# Side-chain swaps in a minibinder against quinol monooxygenase YgiN

The target was quinol monooxygenase YgiN from Bacteroidota.

Target sequence: MQQLTLAIKFTAPAEKREEFKQILTDLFITISNEKNFVNATIHEGIQNINEFLVYETWNDNLGDFLSIQMKKPYAVQFESTLDALKIVREPAAYSPFAHFGTHKISE

Starting binder: SEEEDEELVEKLFPFIAEKLIEAFKKKKEKGEKPPTKKEAEKIVDKAVDEFAKKNSGGDDPEEMKKLLKKLMKEYNFELFFDFLFQILQNSQ

Folding the sequences together gives this model.
Amino acid sequence: MQQLTLAIKFTAPAEKREEFKQILTDLFITISNEKNFVNATIHEGIQNINEFLVYETWNDNLGDFLSIQMKKPYAVQFESTLDALKIVREPAAYSPFAHFGTHKISE
Amino acid sequence: SEEEDEELVEKLFPFIAEKLIEAFKKKKEKGEKPPTKKEAEKIVDKAVDEFAKKNSGGDDPEEMKKLLKKLMKEYNFELFFDFLFQILQNSQ
């Protein structure tokens, strides 16, 4: 089973950041139910709170991942939202080769 | 049928992705500039032609190509391509 990690930086206009933060959170609530989903962590920038960093890992390769996920209605809606809110996206793809620790966000 | 169409898409889109990934990789290995969006679109067109020839089953490849282009539109190929291109361009 091949694994894929996407590291995606999003930058939102200041006046849209709270709305986008909620949209991003809701997206990952939805996609966390996907068959091939492994885990994800969403980060808010410390120096620039308008920046968000997503690490998401899937049991898939890049081509198959995009083929499956980009057909989904929630993915189509999310792409429309990026355009409407003027969100800048900078994605990169990685092959994970090691994992350490147990990670939970403090509640 | 809808099932047969979906099976074609499930093979076509990853096939195109492999061609794009390899093209970006080759440019990087040679120290050359990555493909432009226009060049990537030409790679897509060429991949569709190749896929159509391999998957026509002895029928007319041009009829298969017409079907594939219809399916690409129906199954959101533009979103797939735009995101893949963005990933490959950003990962250079």

Every structure here was computed, and every binding outcome was inferred from those models rather than measured.

## P14S/S91Q

With P14S/S91Q included, the binder was predicted to outbind the starting design. In helix 1, P14 had rested against target D64 and S67, and serine's hydroxyl now hydrogen-bonded to both. In helix 4, S91 had hardly reached target A92 and A93, whereas the longer glutamine packed against them and hydrogen-bonded to the A93 backbone. Binder E10 also gained a salt bridge to target K71. Either swap could have supplied the benefit, and this variant became the template, the design used for further swaps.

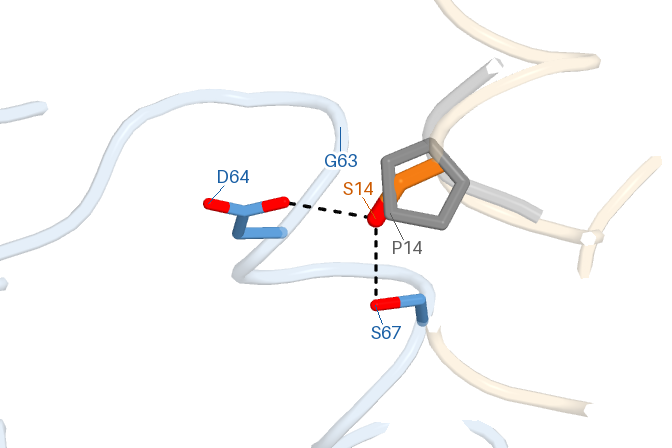
P14S, with the old side chain in gray, the new one in orange, and target G63, D64 and S67 in blue. Throughout, dashed lines are the polar contacts of just the one model drawn; the description keeps to bonds found in a majority of the models.

## E10N/I21F

With E10N/I21F in place, the models suggested weaker binding than the template's. E10 had lain against target I68 and paired with K71, but the shorter, neutral asparagine only grazed S67. Farther along helix 1, F21 made fuller contact with target L62 than isoleucine had. The lost charge pair may have outweighed that packing.

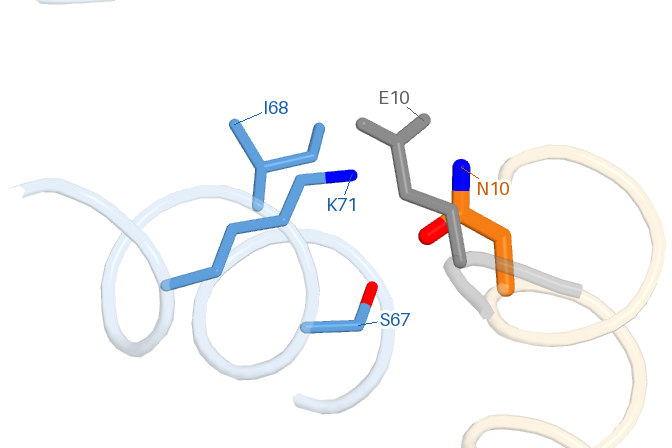
E10N beside target S67, I68 and K71.

## F83H/I87A

The binder bearing F83H/I87A was predicted to engage the target far less tightly than the template. In helix 4, F83 had sat among target I8, L66, M70, R89 and P91, while I87 covered L62 and P91. The variant could not be placed reliably, so its contacts were unknown. A polar ring and a small methyl group were probably poor cover for this largely hydrophobic patch.

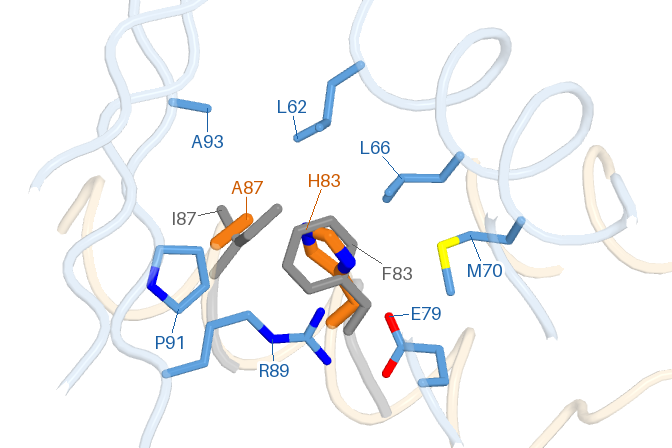
F83H/I87A with target L62, L66, M70, R89 and P91.

## F80L/Q86E

The computed verdict on F80L/Q86E was improved binding. Both swaps were in helix 4. Leucine kept F80's contact with target L66 and gave up the one with S67. Glutamate turned Q86's hydrogen bond to target R89 into a salt bridge while staying against P91. Elsewhere, binder V9, I21 and F83 picked up target K71, L62 and L6, respectively. Charge pairing and easier seating around the smaller leucine were both plausible causes. This variant became the template.

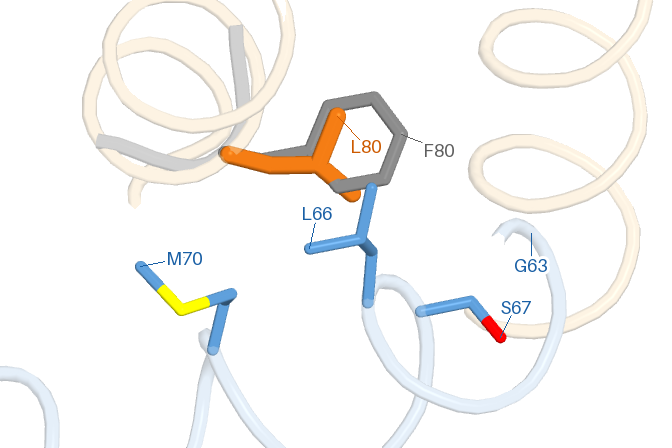
F80L near target G63, L66, S67 and M70.

## I21T/L80M

As long as it carried I21T/L80M, the binder was expected to underperform the template. Threonine, smaller and more polar than I21, lost hold of target L62. Methionine retained L80's contact with target L66 and added M70, while binder V9 came off target K71. Uncovering L62 may have cost more than the longer side chain returned.

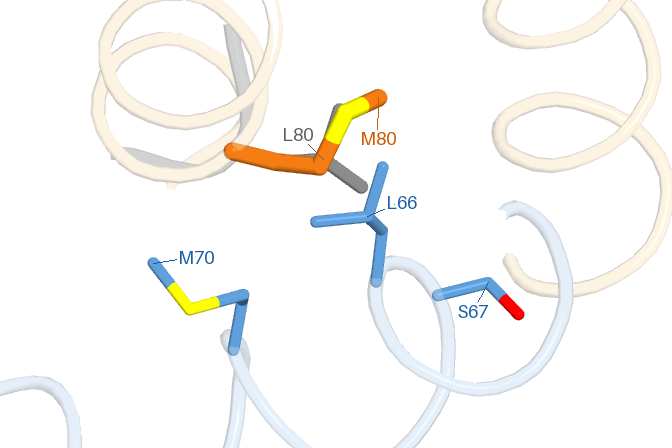
L80M alongside target L66, S67 and M70.

## F83L/E86R

Judging by the models, F83L/E86R plausibly made binding much worse. Leucine still met target L66 and M70 but missed L6, I8, R89 and P91, the strand residues that the phenyl ring had reached. R86 hydrogen-bonded to the backbone of target R89, but the salt bridge was gone and like charges now sat close together. Either change could have accounted for the drop.

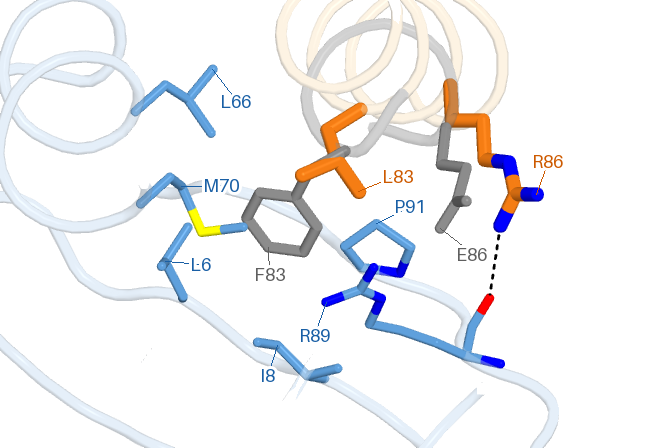
F83L/E86R among target L6, I8, L66, M70, R89 and P91.

## A17T/Y75E

The A17T/Y75E variant was modelled as binding less tightly than the template. In helix 1, A17 had only brushed target G63, and threonine merely skimmed G63 and L66. In helix 3, glutamate kept Y75's packing against target K71 and added a salt bridge. However, binder V9 and E10 both lost that lysine, so the new charge pair seemed to come at the expense of an existing one.

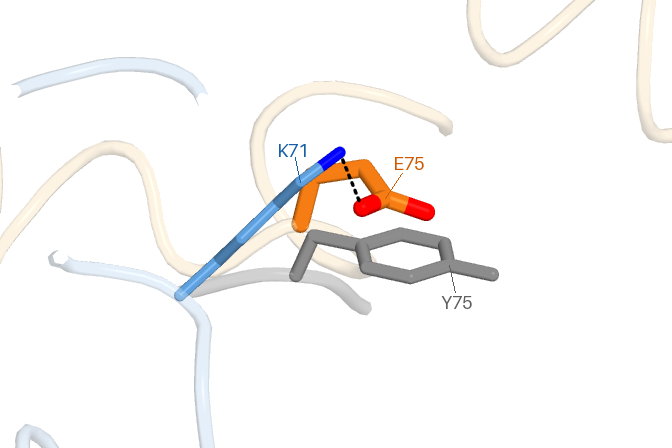
Y75E next to target K71.

## N76D/L84F

For N76D/L84F, the call was a large fall in predicted binding. N76, in the loop before helix 4, had lightly touched target V76, and L84, within that helix, had fitted against target L62 and L66. No trustworthy bound arrangement emerged. The larger ring may have crowded its site, or the new charge may have been unwelcome, but there were no contacts to judge by.

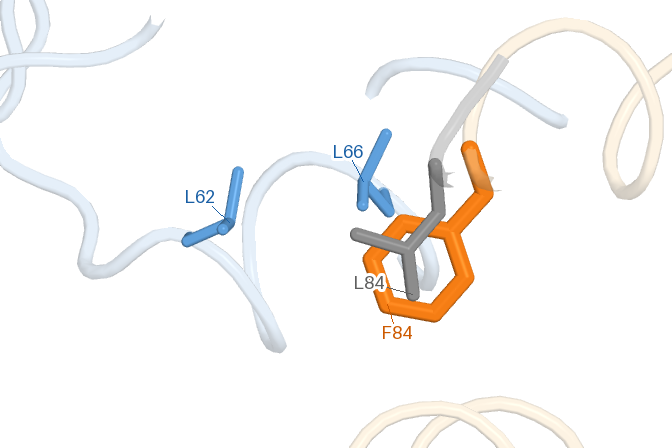
L84F with target L62 and L66.

## F13Y/F83M

With F13Y/F83M included, the binder was expected to fall far short of the template. In helix 1, tyrosine leaned on target S67 just as F13 had. M83 held target L66, M70 and P91 but lost L6, I8 and R89. New contacts from binder N76 and L79 did not rescue the variant. The likeliest reading was that a flexible chain filled this site less well than a broad ring.

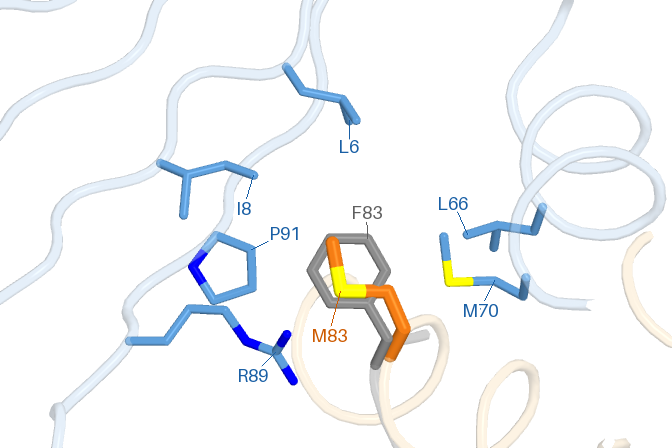
F83M amid target L6, I8, L66, M70, R89 and P91.

## S14N/L79Q

Once S14N/L79Q was in place, modelled binding looked much weaker. S14 had hydrogen-bonded to target D64, while asparagine bonded to the D64 backbone and to S67 and also touched G63. In helix 4, L79 had covered target V76 and E79, and glutamine kept only E79. Since position 14 stayed well connected, losing the hydrophobic partner for V76 was the more obvious suspect.

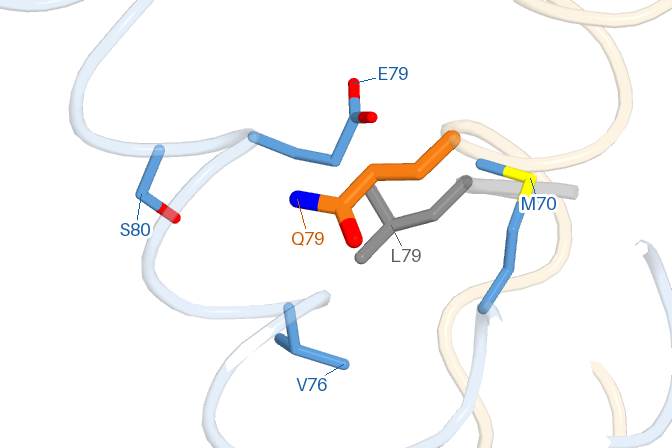
L79Q near target M70, V76, E79 and S80.

## I21M/Q92N

The binder carrying I21M/Q92N was predicted to hold the target less tightly than the template. Methionine packed against target L62 as isoleucine had, and the binder's last residue made no lasting target contact as either glutamine or asparagine. Binder E10 even gained a contact with target S67. The contacts did not explain this decline.

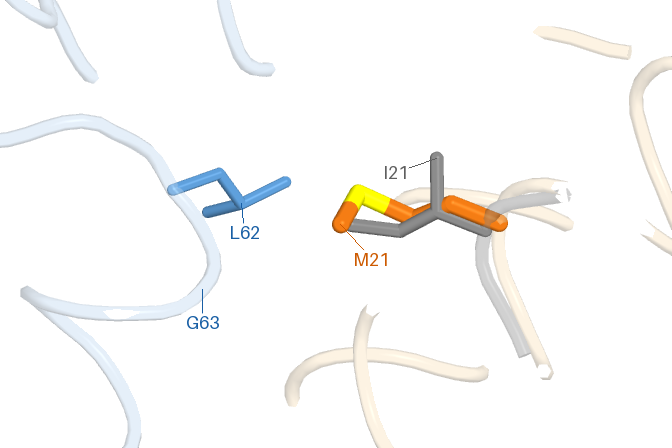
I21M beside target L62 and G63.

## E18I/E86W

The computed verdict on E18I/E86W was greatly worsened binding. E18, in helix 1, had had no regular partner on the target, whereas E86 had paired with target R89 and rested on P91. The variant's placement was too uncertain to read. Bulky, neutral tryptophan could not have kept the salt bridge, a plausible cause, although E18I might also have unsettled the binder itself.

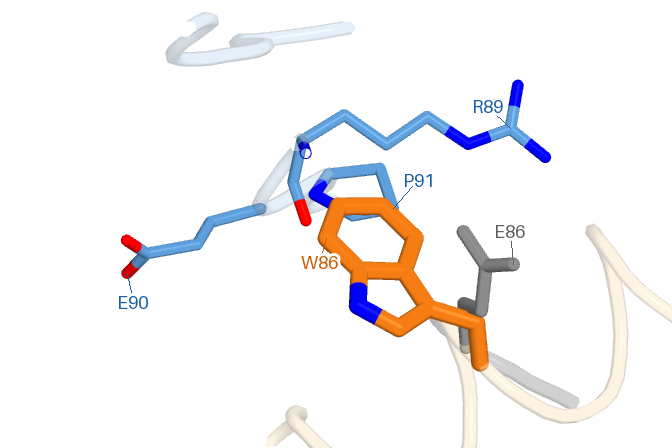
E86W, overlaid on the template's pose, with target R89, E90 and P91.

## N76Q/L80I

With N76Q/L80I present, the binder was expected to trail the template. Glutamine turned N76's glancing contact with target V76 into proper packing, and isoleucine added target M70 to L80's contact with L66. Those gains offered no explanation for the result. One possibility was that beta-branched isoleucine suited helix 4 less well than leucine.

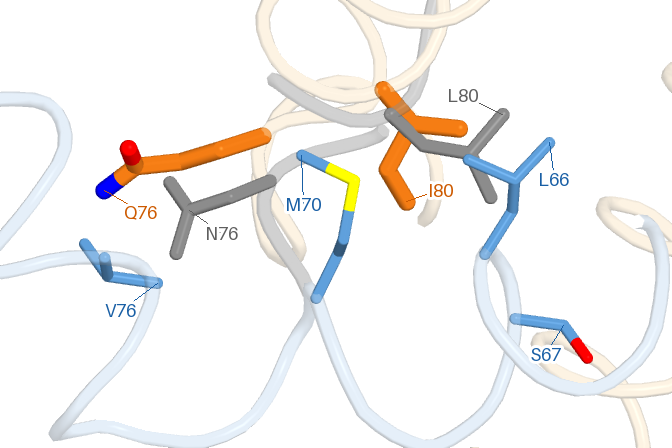
N76Q/L80I with target L66, S67, M70 and V76.

## E10F/F13L

With E10F/F13L in place, the models pointed to far poorer binding. F10 spread over target D64, S67 and I68 but abandoned the glutamate's packing and salt bridge with K71, which binder V9 also lost. L13 kept the old ring's contact with target S67. Together with E10N, this suggested that position 10 needed its negative charge, though neither swap was tested alone.

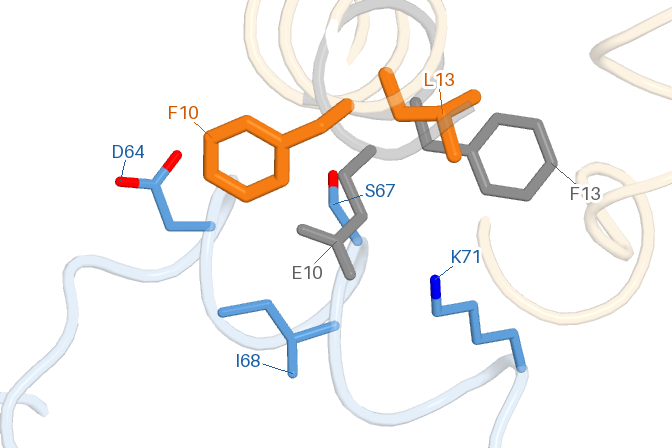
E10F/F13L alongside target D64, S67, I68 and K71.

## E6R/E86K

The binder bearing E6R/E86K was computed to engage the target much more loosely than the template. Position 6, in helix 1, only grazed target K71 before and after. K86 stayed against target P91 but lost the salt bridge to R89, and binder L79 slipped off target V76. Both swaps put a positive charge near a positive target residue, so repulsion probably contributed.

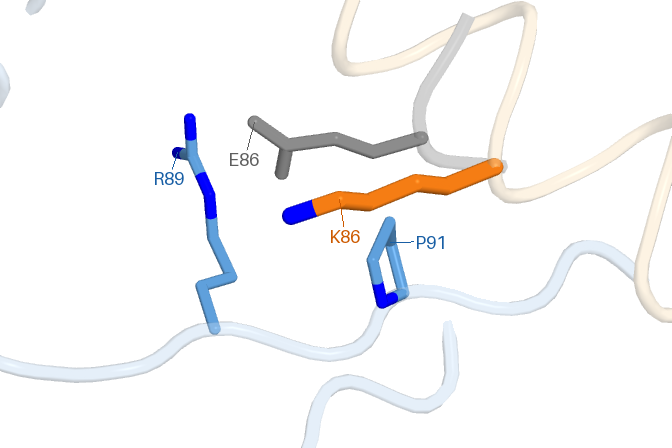
E86K next to target R89 and P91.

## L20I/N76H

For L20I/N76H, the call was stronger predicted binding. Position 20, in helix 1, made no consistent target contact with either side chain. In the loop, histidine settled against target V76, which asparagine had scarcely reached. That packing may have helped, but Q76 had also made it in a weaker variant, so the ring's shape or an indirect effect of L20I could have mattered. Both swaps went into the template.

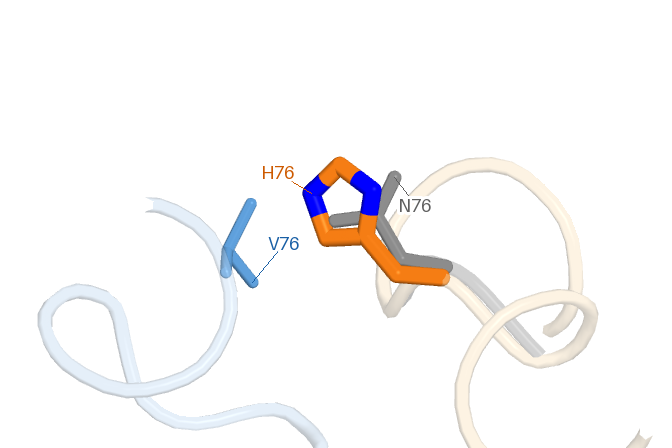
N76H beside target V76.

## A17V/L80F

As long as A17V/L80F was included, the binder was expected to lag far behind the new template. Valine pressed against target G63, where alanine had made little contact, and F80 again touched target S67 as well as L66. Meanwhile, binder V9, S14 and I21 lost their links to target K71, D64 and L62, respectively. The added bulk may have propped helix 1 away from the target.

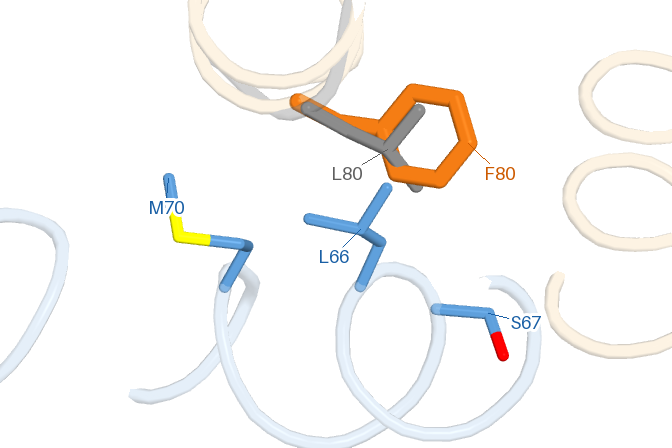
L80F near target L66, S67 and M70.

## L79Y/F83I

Going by the models, L79Y/F83I plausibly weakened binding. Tyrosine kept L79's contact with target E79 but traded V76 for M70, including a backbone hydrogen bond. I83 reached only target L66 and M70, losing the ring's strand contacts, and binder V9 and E10 both released target K71. The decline was milder than with the other F83 swaps, perhaps because tyrosine partly compensated. The template stayed unchanged.

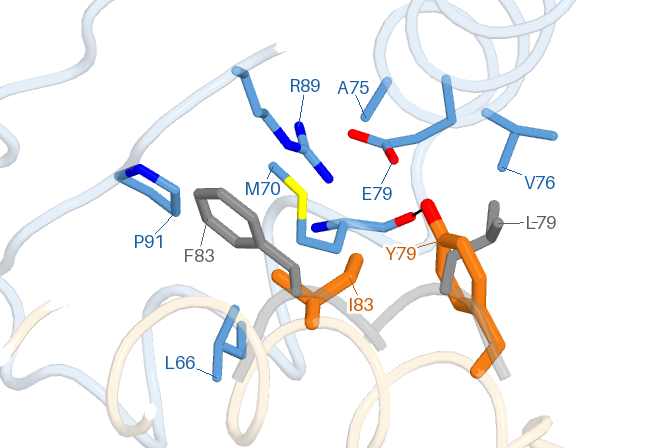
L79Y/F83I among target L66, M70, V76, E79, R89 and P91.

## The resulting design

The best design carried P14S/L20I/N76H/F80L/Q86E/S91Q. It was predicted to bind far better than the start, with a confidently modelled interface.

Final binder: SEEEDEELVEKLFSFIAEKIIEAFKKKKEKGEKPPTKKEAEKIVDKAVDEFAKKNSGGDDPEEMKKLLKKLMKEYHFELLFDFLFEILQNQQ

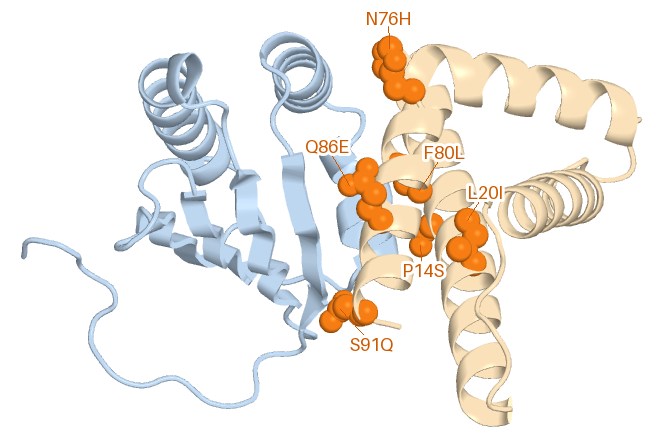
The whole final complex, with the target in pale blue, the binder in pale orange, and side chains that differ from the start as orange spheres.

## What the predictions favored

Swaps always came in pairs, so each preference below is an inference. The predictions favored a hydrophobic center on binder helix 4, with phenylalanine at 83 spanning the target's helical L66 and M70 and its strand residues L6, I8, R89 and P91. Around it, binder L79 covered target V76, binder L80 and L84 covered target L66, and binder I87 lay on target P91. Isoleucine at 21 suited target L62, and histidine at 76 suited target V76.

Around that center, the models preferred glutamates at binder positions 10 and 86, facing target K71 and R89. They also favored a small hydrogen-bond donor at 14 for target D64, and a glutamine at 91 long enough to reach the target's A93 backbone.

The changes to avoid, by these predictions, were non-aromatic or polar replacements for F83, positive or bulky residues at 86, and removal of the charge at 10. Polar swaps such as I21T and L79Q, extra bulk at 17, 80 or 84, and an acid at 75 competing for target K71 were also disfavored.